The target is a CBS-domain-containing membrane protein from Cryptosporangium, and the sequence used here may be just one domain of it. Its binding site runs from a helical stretch, along a loop, to a largely hydrophobic patch of strands and neighboring loops.

The target sequence is: MSSGTSMFWPDEDPLQPTSEEYGADLPVTTVMRPCVVLGENEPITVAWNRMRAHGEVALVVDGAAHVVGLLGLREVSERWPVRPPLSAEPTAGDALRGVRTCRITATTSVRDAVRTLITDQRATAPVVTADGRGLGVVTALDLLTALTGRSSPAGRSSAQPAGA

The binder is a 124-residue nanobody that starts as: QVQLQESGGGLVQTGGSLRLSCKASGRTFSFYSMAWSRQAPGKQREFVASISSSGSTTYYSGSVKGRFTVSRDNAKETVYLQMNDLKPEDSAVYYCAASLLEPTPEYSPLYTYWGRGTQVTVSS

Predicted complex (target, then binder):
Amino acid sequence: MSSGTSMFWPDEDPLQPTSEEYGADLPVTTVMRPCVVLGENEPITVAWNRMRAHGEVALVVDGAAHVVGLLGLREVSERWPVRPPLSAEPTAGDALRGVRTCRITATTSVRDAVRTLITDQRATAPVVTADGRGLGVVTALDLLTALTGRSSPAGRSSAQPAGA
Amino acid sequence: QVQLQESGGGLVQTGGSLRLSCKASGRTFSFYSMAWSRQAPGKQREFVASISSSGSTTYYSGSVKGRFTVSRDNAKETVYLQMNDLKPEDSAVYYCAASLLEPTPEYSPLYTYWGRGTQVTVSS
């Protein structure tokens, strides 16, 4: 690009998108994916059977349908009953007790979601409303895909990203 | 992200039938569970029926069970509501809705994408 000159001479080669045109500024709702939902009282063995065919990840909700956390293979394996327990079988909620769960709101950008996953050392996170209802999940892979290329094929506005 | 457009509403006599359609565009239709809701004048929006993303599981409100059937065609990106034995109390604006989360008997997902609705009027 010539220094300080007109937009007809791009300093991008070839026409590199600005940060506003990359997926980094899009809200996570444009890249979030489906996820199975489990009640927090679901026994861990039943929970695993329901989630293993669906990416081995599940949103766990309480009785008011608010997200308690995200159940994955690590949480299941740490609570898997290897002997009959003296009490009732551990539940999905029991597996999440003491587990740090990052939560990402629907308006969070791809960029900020990546920062949150890095900070919390998590590969996935639930996407929630402000009052804690689940909307979907994001994965580190999906976020990286959005960062390294153009915005997701679906959901990108031709005018501009959703501002909210 | 996903846009929904209902069609098929209209005026029908008590005991008659209508079939509503909801065409989806945008993100991959097979990601979404779908629902129908309705709202009559002066009343709160109420759940009518839902269908899982694969189409394998359906749920119905008690007021429509046995009379209404929800189905979907993922190749046509369309969800349907077949309404039989219609009654004047079924008169409402019917809305199509979508969620990335699956319904269960214990959990109704939050539906974040909504159509504009189609009017159904059942005359006595």

All structures here are computed, as is every judgment of whether a change helps, harms or preserves binding; nothing is measured. Residues are numbered sequentially along each chain, not by an antibody scheme.

At the start, most contacts come from the binder's third recognition loop, CDR3, through Leu100, Leu101, Tyr107, Ser108, Leu110 and Thr112. CDR1 adds Arg27 and Phe31, and the framework adds Gln1. Each round mutates the best binder so far, called the incumbent, and compares the variant with it.

Round 1 changes leucine 100 to phenylalanine and leucine 101 to aspartate, and the predicted interface is plausibly far less stable. In the incumbent, Leu100 rests against target Met32, Arg33 and Pro34, while Leu101 nestles among target Cys35, Val37, Leu59, Gly134 and Leu135. The variant cannot be placed reliably. Burying a charge among those nonpolar groups is probably costly, though the bulkier ring may also contribute.

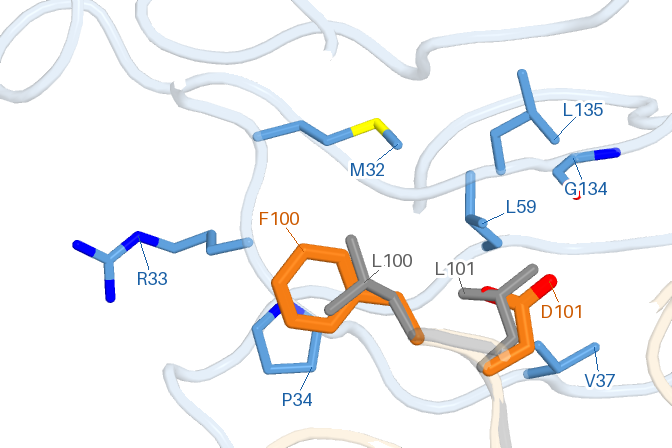
Leucine 100 to phenylalanine and leucine 101 to aspartate are overlaid on the incumbent's pose, with old side chains gray, new ones orange, and target residues including Met32, Pro34, Val37 and Leu59 blue. These views use one predicted model apiece and draw its polar contacts as dashes; a bond that most other predictions lack is treated as absent in the text.

When round 2 models leucine 101 to asparagine with threonine 104 to isoleucine, the complex is greatly destabilized. No dependable binding arrangement emerges. Binder Thr104 only grazes target Val37 and Arg50, so suspicion falls mainly on position 101, where even an uncharged amide may be too polar.

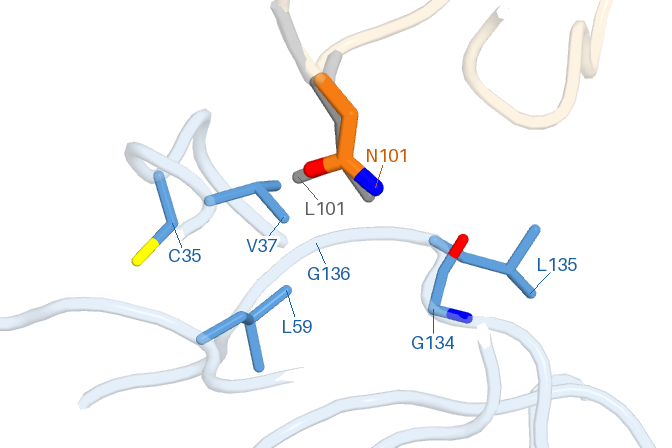
Leucine 101 to asparagine is overlaid on the incumbent's pose beside target Cys35, Val37, Leu59 and Leu135.

The round 3 variant, leucine 101 to phenylalanine plus tyrosine 113 to tryptophan, is predicted to engage the target far less strongly than the incumbent. Its placement is uncertain. Phenylalanine keeps position 101 hydrophobic, so shape may matter there too. However, the binder's Tyr113 lies at the fringe of target Thr29 and Met32, and enlarging it could also interfere.

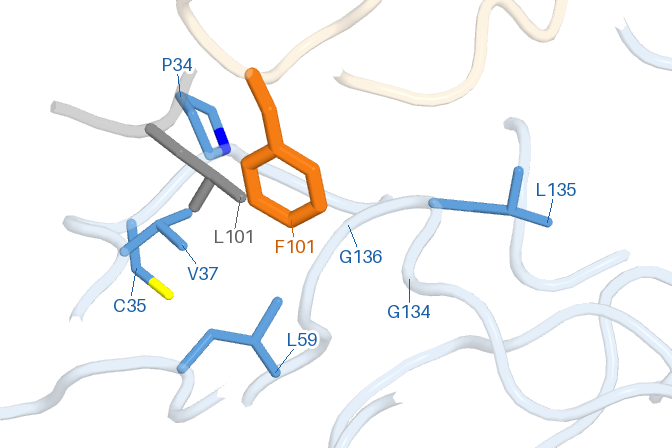
Leucine 101 to phenylalanine is shown with target Pro34, Cys35, Val37, Leu59 and Leu135.

Round 4 changes glycine 26 to arginine in CDR1, and the computed call is worse. Gly26 just brushes target Ala154, and the arginine finds no lasting partner. The binder shifts: its Leu101 gains target Gly136, but its Gln1 leaves target Thr30 and its Arg27 loses a hydrogen bond to the backbone of target Met32. Glycine's flexibility may help the loop position its neighbor.

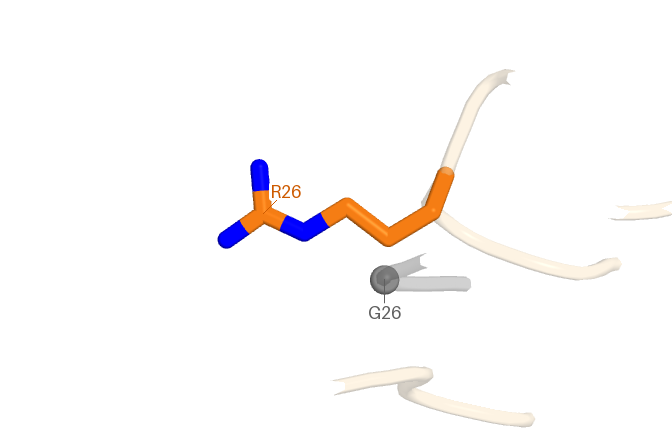
Glycine 26 to arginine is shown with no target residue near enough to draw.

In round 5, scoring leucine 101 to lysine with tyrosine 107 to asparagine suggests far poorer predicted binding. The incumbent's Tyr107 lies against target Val37, Val61 and Ala65, sharing Val37 with binder Leu101. Replacing both with polar residues probably strips the cover from one continuous hydrophobic surface, and the variant has no trustworthy pose.

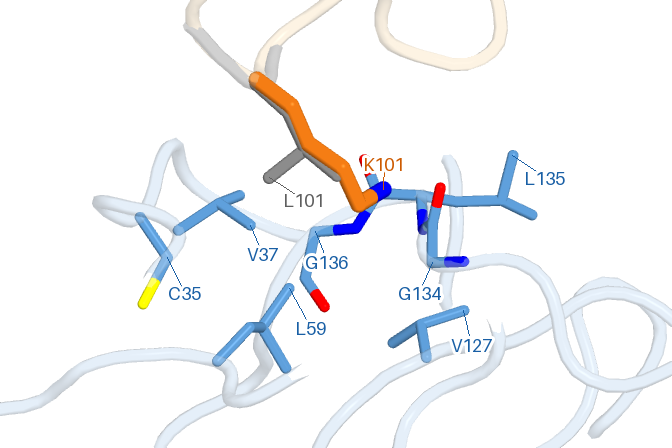
Leucine 101 to lysine is overlaid on the incumbent's pose near target Val37, Leu59, Val127 and Leu135.

When leucine 100 to serine is modeled in round 6, the complex is severely destabilized. The packing against target Met32, Arg33 and Pro34 gives way to no clear binding mode. This single mutation shows that position 100 matters in its own right, presumably because serine is too small and polar to cover that loop.

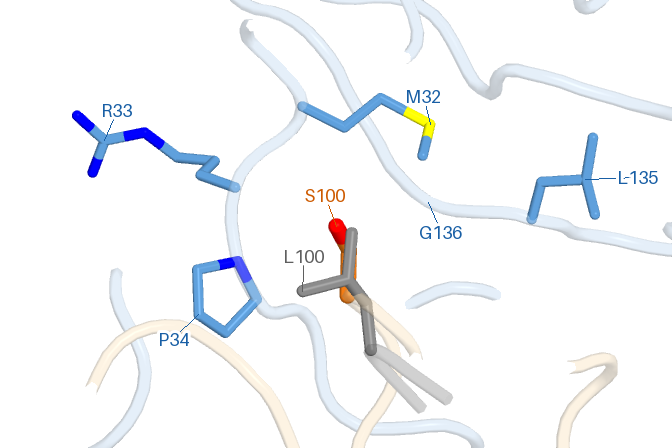
Leucine 100 to serine is shown with target Met32, Arg33, Pro34 and Leu135.

The round 7 variant, leucine 100 to threonine with tyrosine 107 to glutamate, is expected to engage the target much less strongly. It finds no convincing position. Threonine has less reach than leucine toward target Met32 and Pro34, and glutamate brings charge to where a ring met target Val37 and Val61. Either could account for the loss.

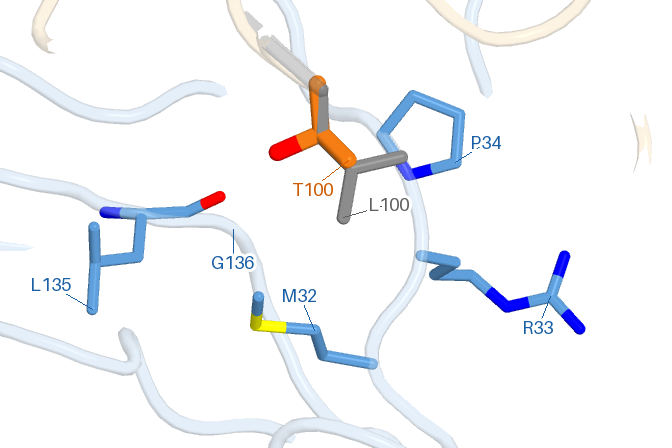
Leucine 100 to threonine is overlaid on the incumbent's pose beside target Met32, Arg33 and Pro34.

For threonine 112 to tyrosine in round 8, the computed call is no real difference. Thr112 touches target Leu135, and the tyrosine keeps that contact while reaching target Pro14 and Thr29. The binder moves, however, and the backbone hydrogen bond between its Ser108 and target Arg33's distant counterpart, Arg133, is lost. Gain and loss may cancel, and the mutation is not kept.

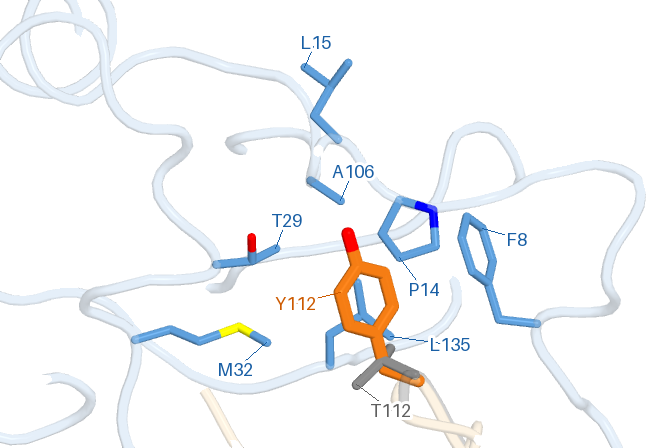
Threonine 112 to tyrosine is shown with the incumbent laid onto the new pose, near target Pro14, Thr29, Met32 and Leu135.

Scoring tyrosine 107 to phenylalanine in round 9 predicts poorer binding. The ring keeps target Val61 but trades Val37 and Ala65 for Gly39. In the shifted pose, binder Leu100 gains a backbone-to-backbone hydrogen bond with target Cys35, but binder Ser108 loses its bond to target Arg133, and binder Glu106 approaches the like charge of target Glu42. The hydroxyl seems to help seat the ring, although no hydrogen bond of its own explains why.

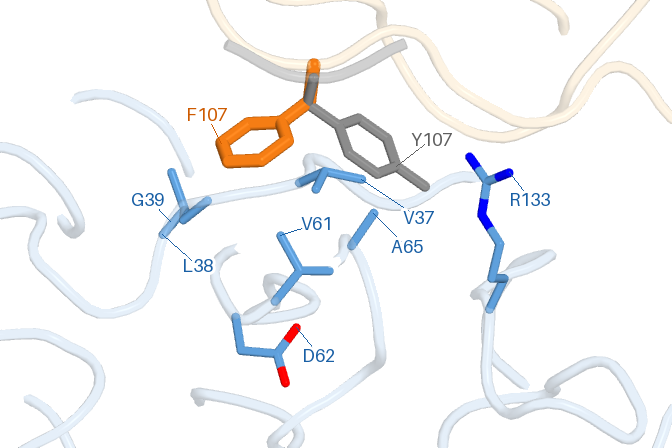
Tyrosine 107 to phenylalanine is shown with target Val37, Gly39, Val61 and Ala65.

After phenylalanine 31 to serine in round 10, the modeled interface is plausibly far less stable. This CDR1 ring sits against target Pro34, and without it the binder has no reliable placement. Aromatic faces pair well with proline rings, so this modest-looking contact may be an anchor that serine cannot supply.

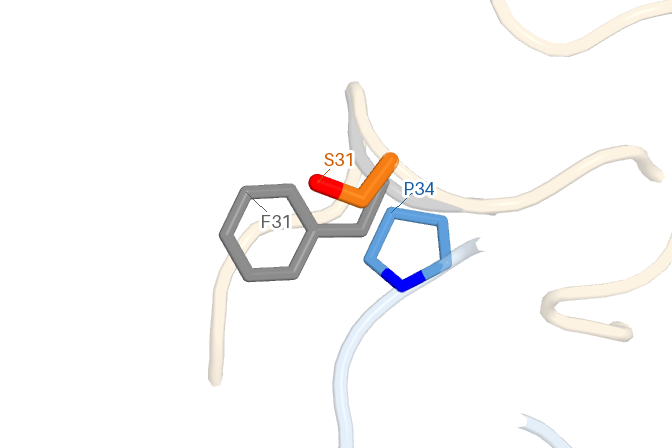
Phenylalanine 31 to serine is overlaid on the incumbent's pose next to target Pro34.

When round 11 models arginine 27 to threonine with threonine 104 to leucine, the complex is destabilized. Arg27 hydrogen-bonds to the backbone of target Met32 and leans on target Ala154, whereas the shorter threonine holds no steady contact. Binder Gln1 also loses target Thr30. The new Leu104 does settle against target Val37 and Leu38, but that packing apparently fails to compensate.

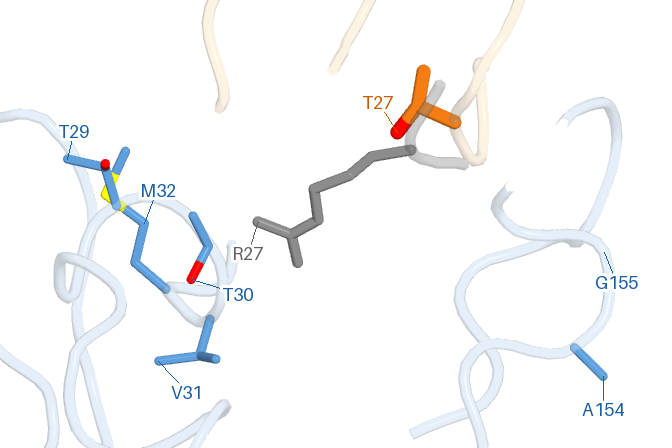
Arginine 27 to threonine is shown with target Thr30, Val31, Met32 and Ala154.

The tyrosine 107 to serine variant of round 12 is predicted to engage the target far less strongly than the incumbent. No well-defined complex emerges. Serine offers a hydroxyl but no ring to spread across target Val37, Val61 and Ala65. Together with the milder loss for phenylalanine, this suggests that the ring does much of the work and the complete tyrosine fits best.

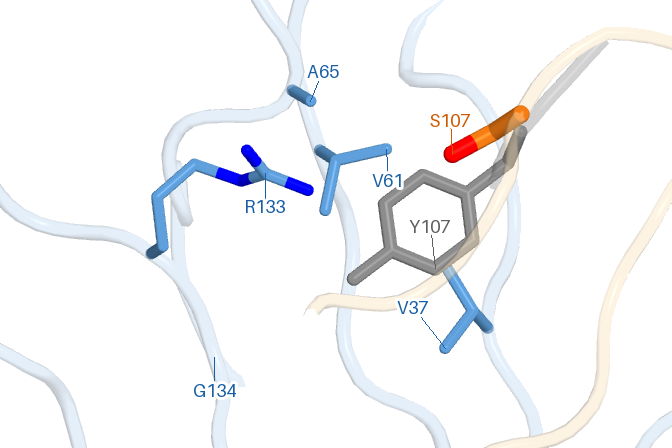
Tyrosine 107 to serine is overlaid on the incumbent's pose near target Val37, Val61 and Ala65.

Round 13 changes leucine 100 to tyrosine, and the computed call is far worse. Leucine's contacts with target Met32, Arg33 and Pro34 have no dependable replacement, because the binder cannot be confidently placed. Since both serine and tyrosine fare badly alone, the position appears to need a medium-sized nonpolar side chain.

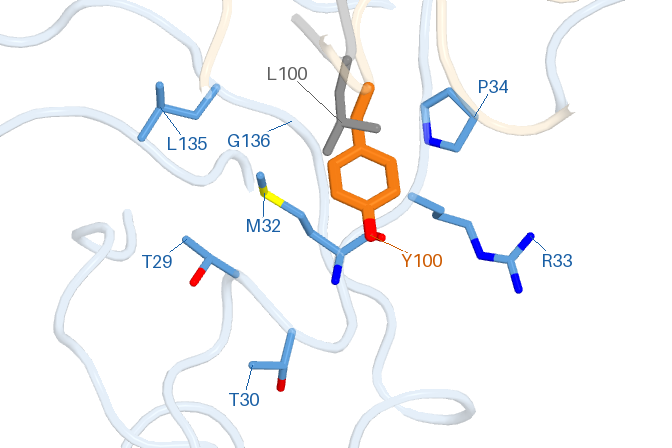
Leucine 100 to tyrosine is shown with target Thr29, Met32, Arg33, Pro34 and Leu135.

In round 14, scoring leucine 110 to valine with threonine 112 to leucine suggests better predicted binding. Leu110 touched target Arg133, and the valine, though smaller, also meets target Thr129 and Leu135. Binder position 112 moves from target Leu135 to Thr29, and binder Tyr113 gains a hydrogen bond to that threonine's backbone. This end of CDR3 seems to fit more closely, though neither mutation can be credited separately. Both are carried forward, replacing the starting design as incumbent.

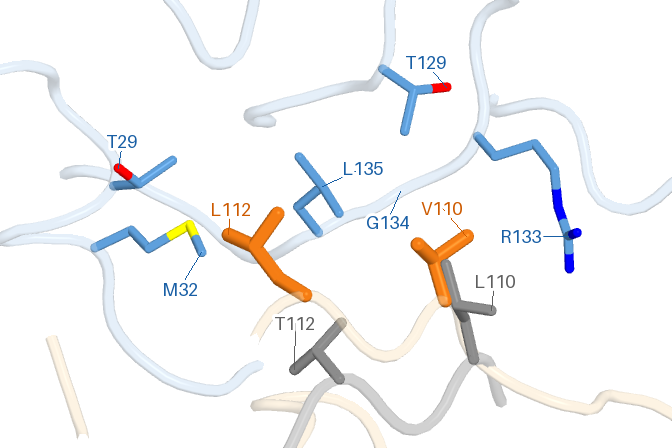
Leucine 110 to valine and threonine 112 to leucine are shown with target Thr29, Thr129, Arg133 and Leu135.

After tyrosine 107 to asparagine and leucine 112 to isoleucine in round 15, the predicted interface is plausibly less stable. Asn107 retains target Ala65 but gives up Val37 and Val61, while Ile112 touches target Met32 instead of Thr29. The binder shifts, and its Tyr113 loses the recently gained hydrogen bond. Both the missing ring and the altered branching could contribute.

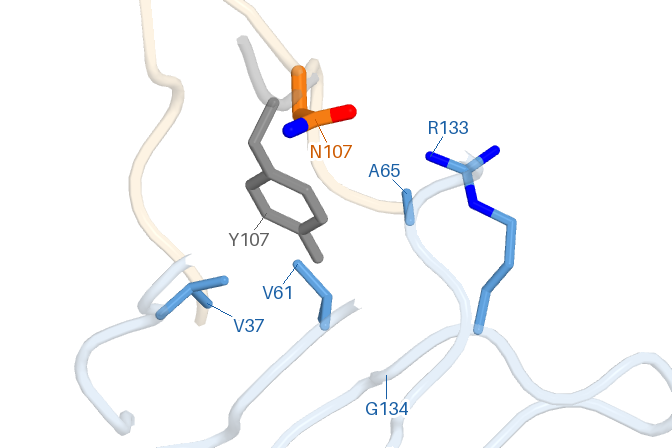
Tyrosine 107 to asparagine is shown with target Val37, Val61, Ala65 and Arg133.

When leucine 100 to glutamate is modeled in round 16, the complex is strongly destabilized. Nearby target Arg33 might look like a salt-bridge partner, yet no credible pose results. Leucine's role along target Met32, Arg33 and Pro34 is probably nonpolar packing, which a carboxylate serves poorly.

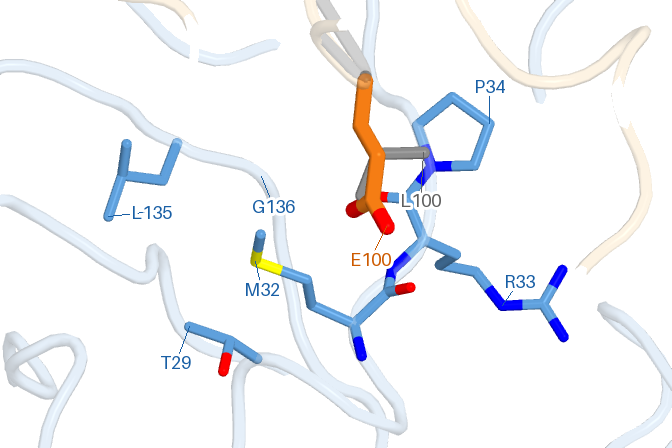
Leucine 100 to glutamate is overlaid on the incumbent's pose beside target Met32, Arg33 and Pro34.

The round 17 variant, arginine 27 to isoleucine with leucine 100 to arginine, is computed to engage the target far less strongly. Ile27 makes no lasting contact, while Arg100 takes over the hydrogen bond to the backbone of target Met32 and lies along Met32 and Arg33, losing Pro34. As the binder shifts, its Leu101 reaches target Gly136, and its Glu102 touches target His54 and forms a backbone hydrogen bond with target Cys35. Against these gains, binder Ser108 and Tyr113 lose their hydrogen bonds, and binder Val110 leaves target Thr129. The new contacts apparently do not repay the disruption.

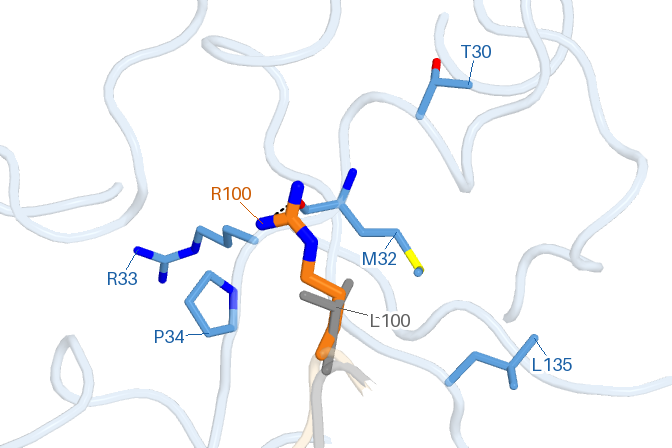
Leucine 100 to arginine is shown with target Thr30, Met32, Arg33 and Pro34.

For phenylalanine 31 to tryptophan in round 18, the computed call is better. The larger ring keeps target Pro34 and extends onto target Arg33, with no contacts lost elsewhere. Given the large loss with serine, a broad aromatic surface seems to be what this position rewards. The mutation is kept.

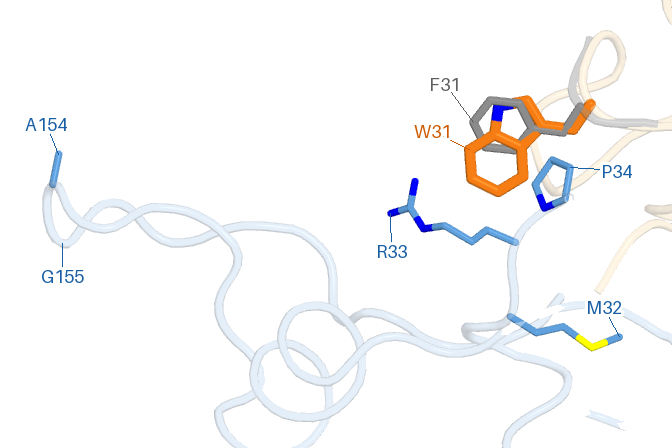
Phenylalanine 31 to tryptophan is shown with target Met32, Arg33, Pro34 and Ala154.

The best design overall combines phenylalanine 31 to tryptophan, leucine 110 to valine and threonine 112 to leucine. It is predicted to bind far better than the starting nanobody, and its interface is modeled with confidence.

Its sequence is: QVQLQESGGGLVQTGGSLRLSCKASGRTFSWYSMAWSRQAPGKQREFVASISSSGSTTYYSGSVKGRFTVSRDNAKETVYLQMNDLKPEDSAVYYCAASLLEPTPEYSPVYLYWGRGTQVTVSS

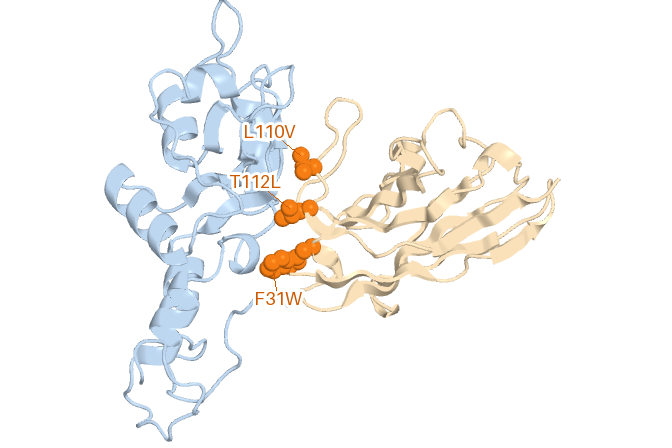
The whole final complex shows the target in pale blue and the binder in pale orange, with the side chains that differ from the start as orange spheres.

The predictions favor a binder that covers this target's nonpolar surface with closely fitting side chains. Binder Leu100 lies along target Met32, Arg33 and Pro34, and a large aromatic at binder position 31, preferably tryptophan, covers the same loop. Binder Leu101 occupies the patch around target Val37, Leu59 and Leu135; every variant replacing it fares far worse, although each also carries another mutation. Binder position 107 prefers tyrosine against target Val37, Val61 and Ala65, and the binder's Val110 and Leu112 are favored as a pair.

Around this core, the predictions favor keeping the backbone-mediated hydrogen bonds from binder Arg27, Ser108 and Tyr113 to target Met32, Arg133 and Thr29, respectively, along with the binder's Gly26. They disfavor polar, charged or aromatic replacements for Leu100 and probably Leu101, small polar residues at binder positions 31 and 107, and new contacts that come at the cost of established ones.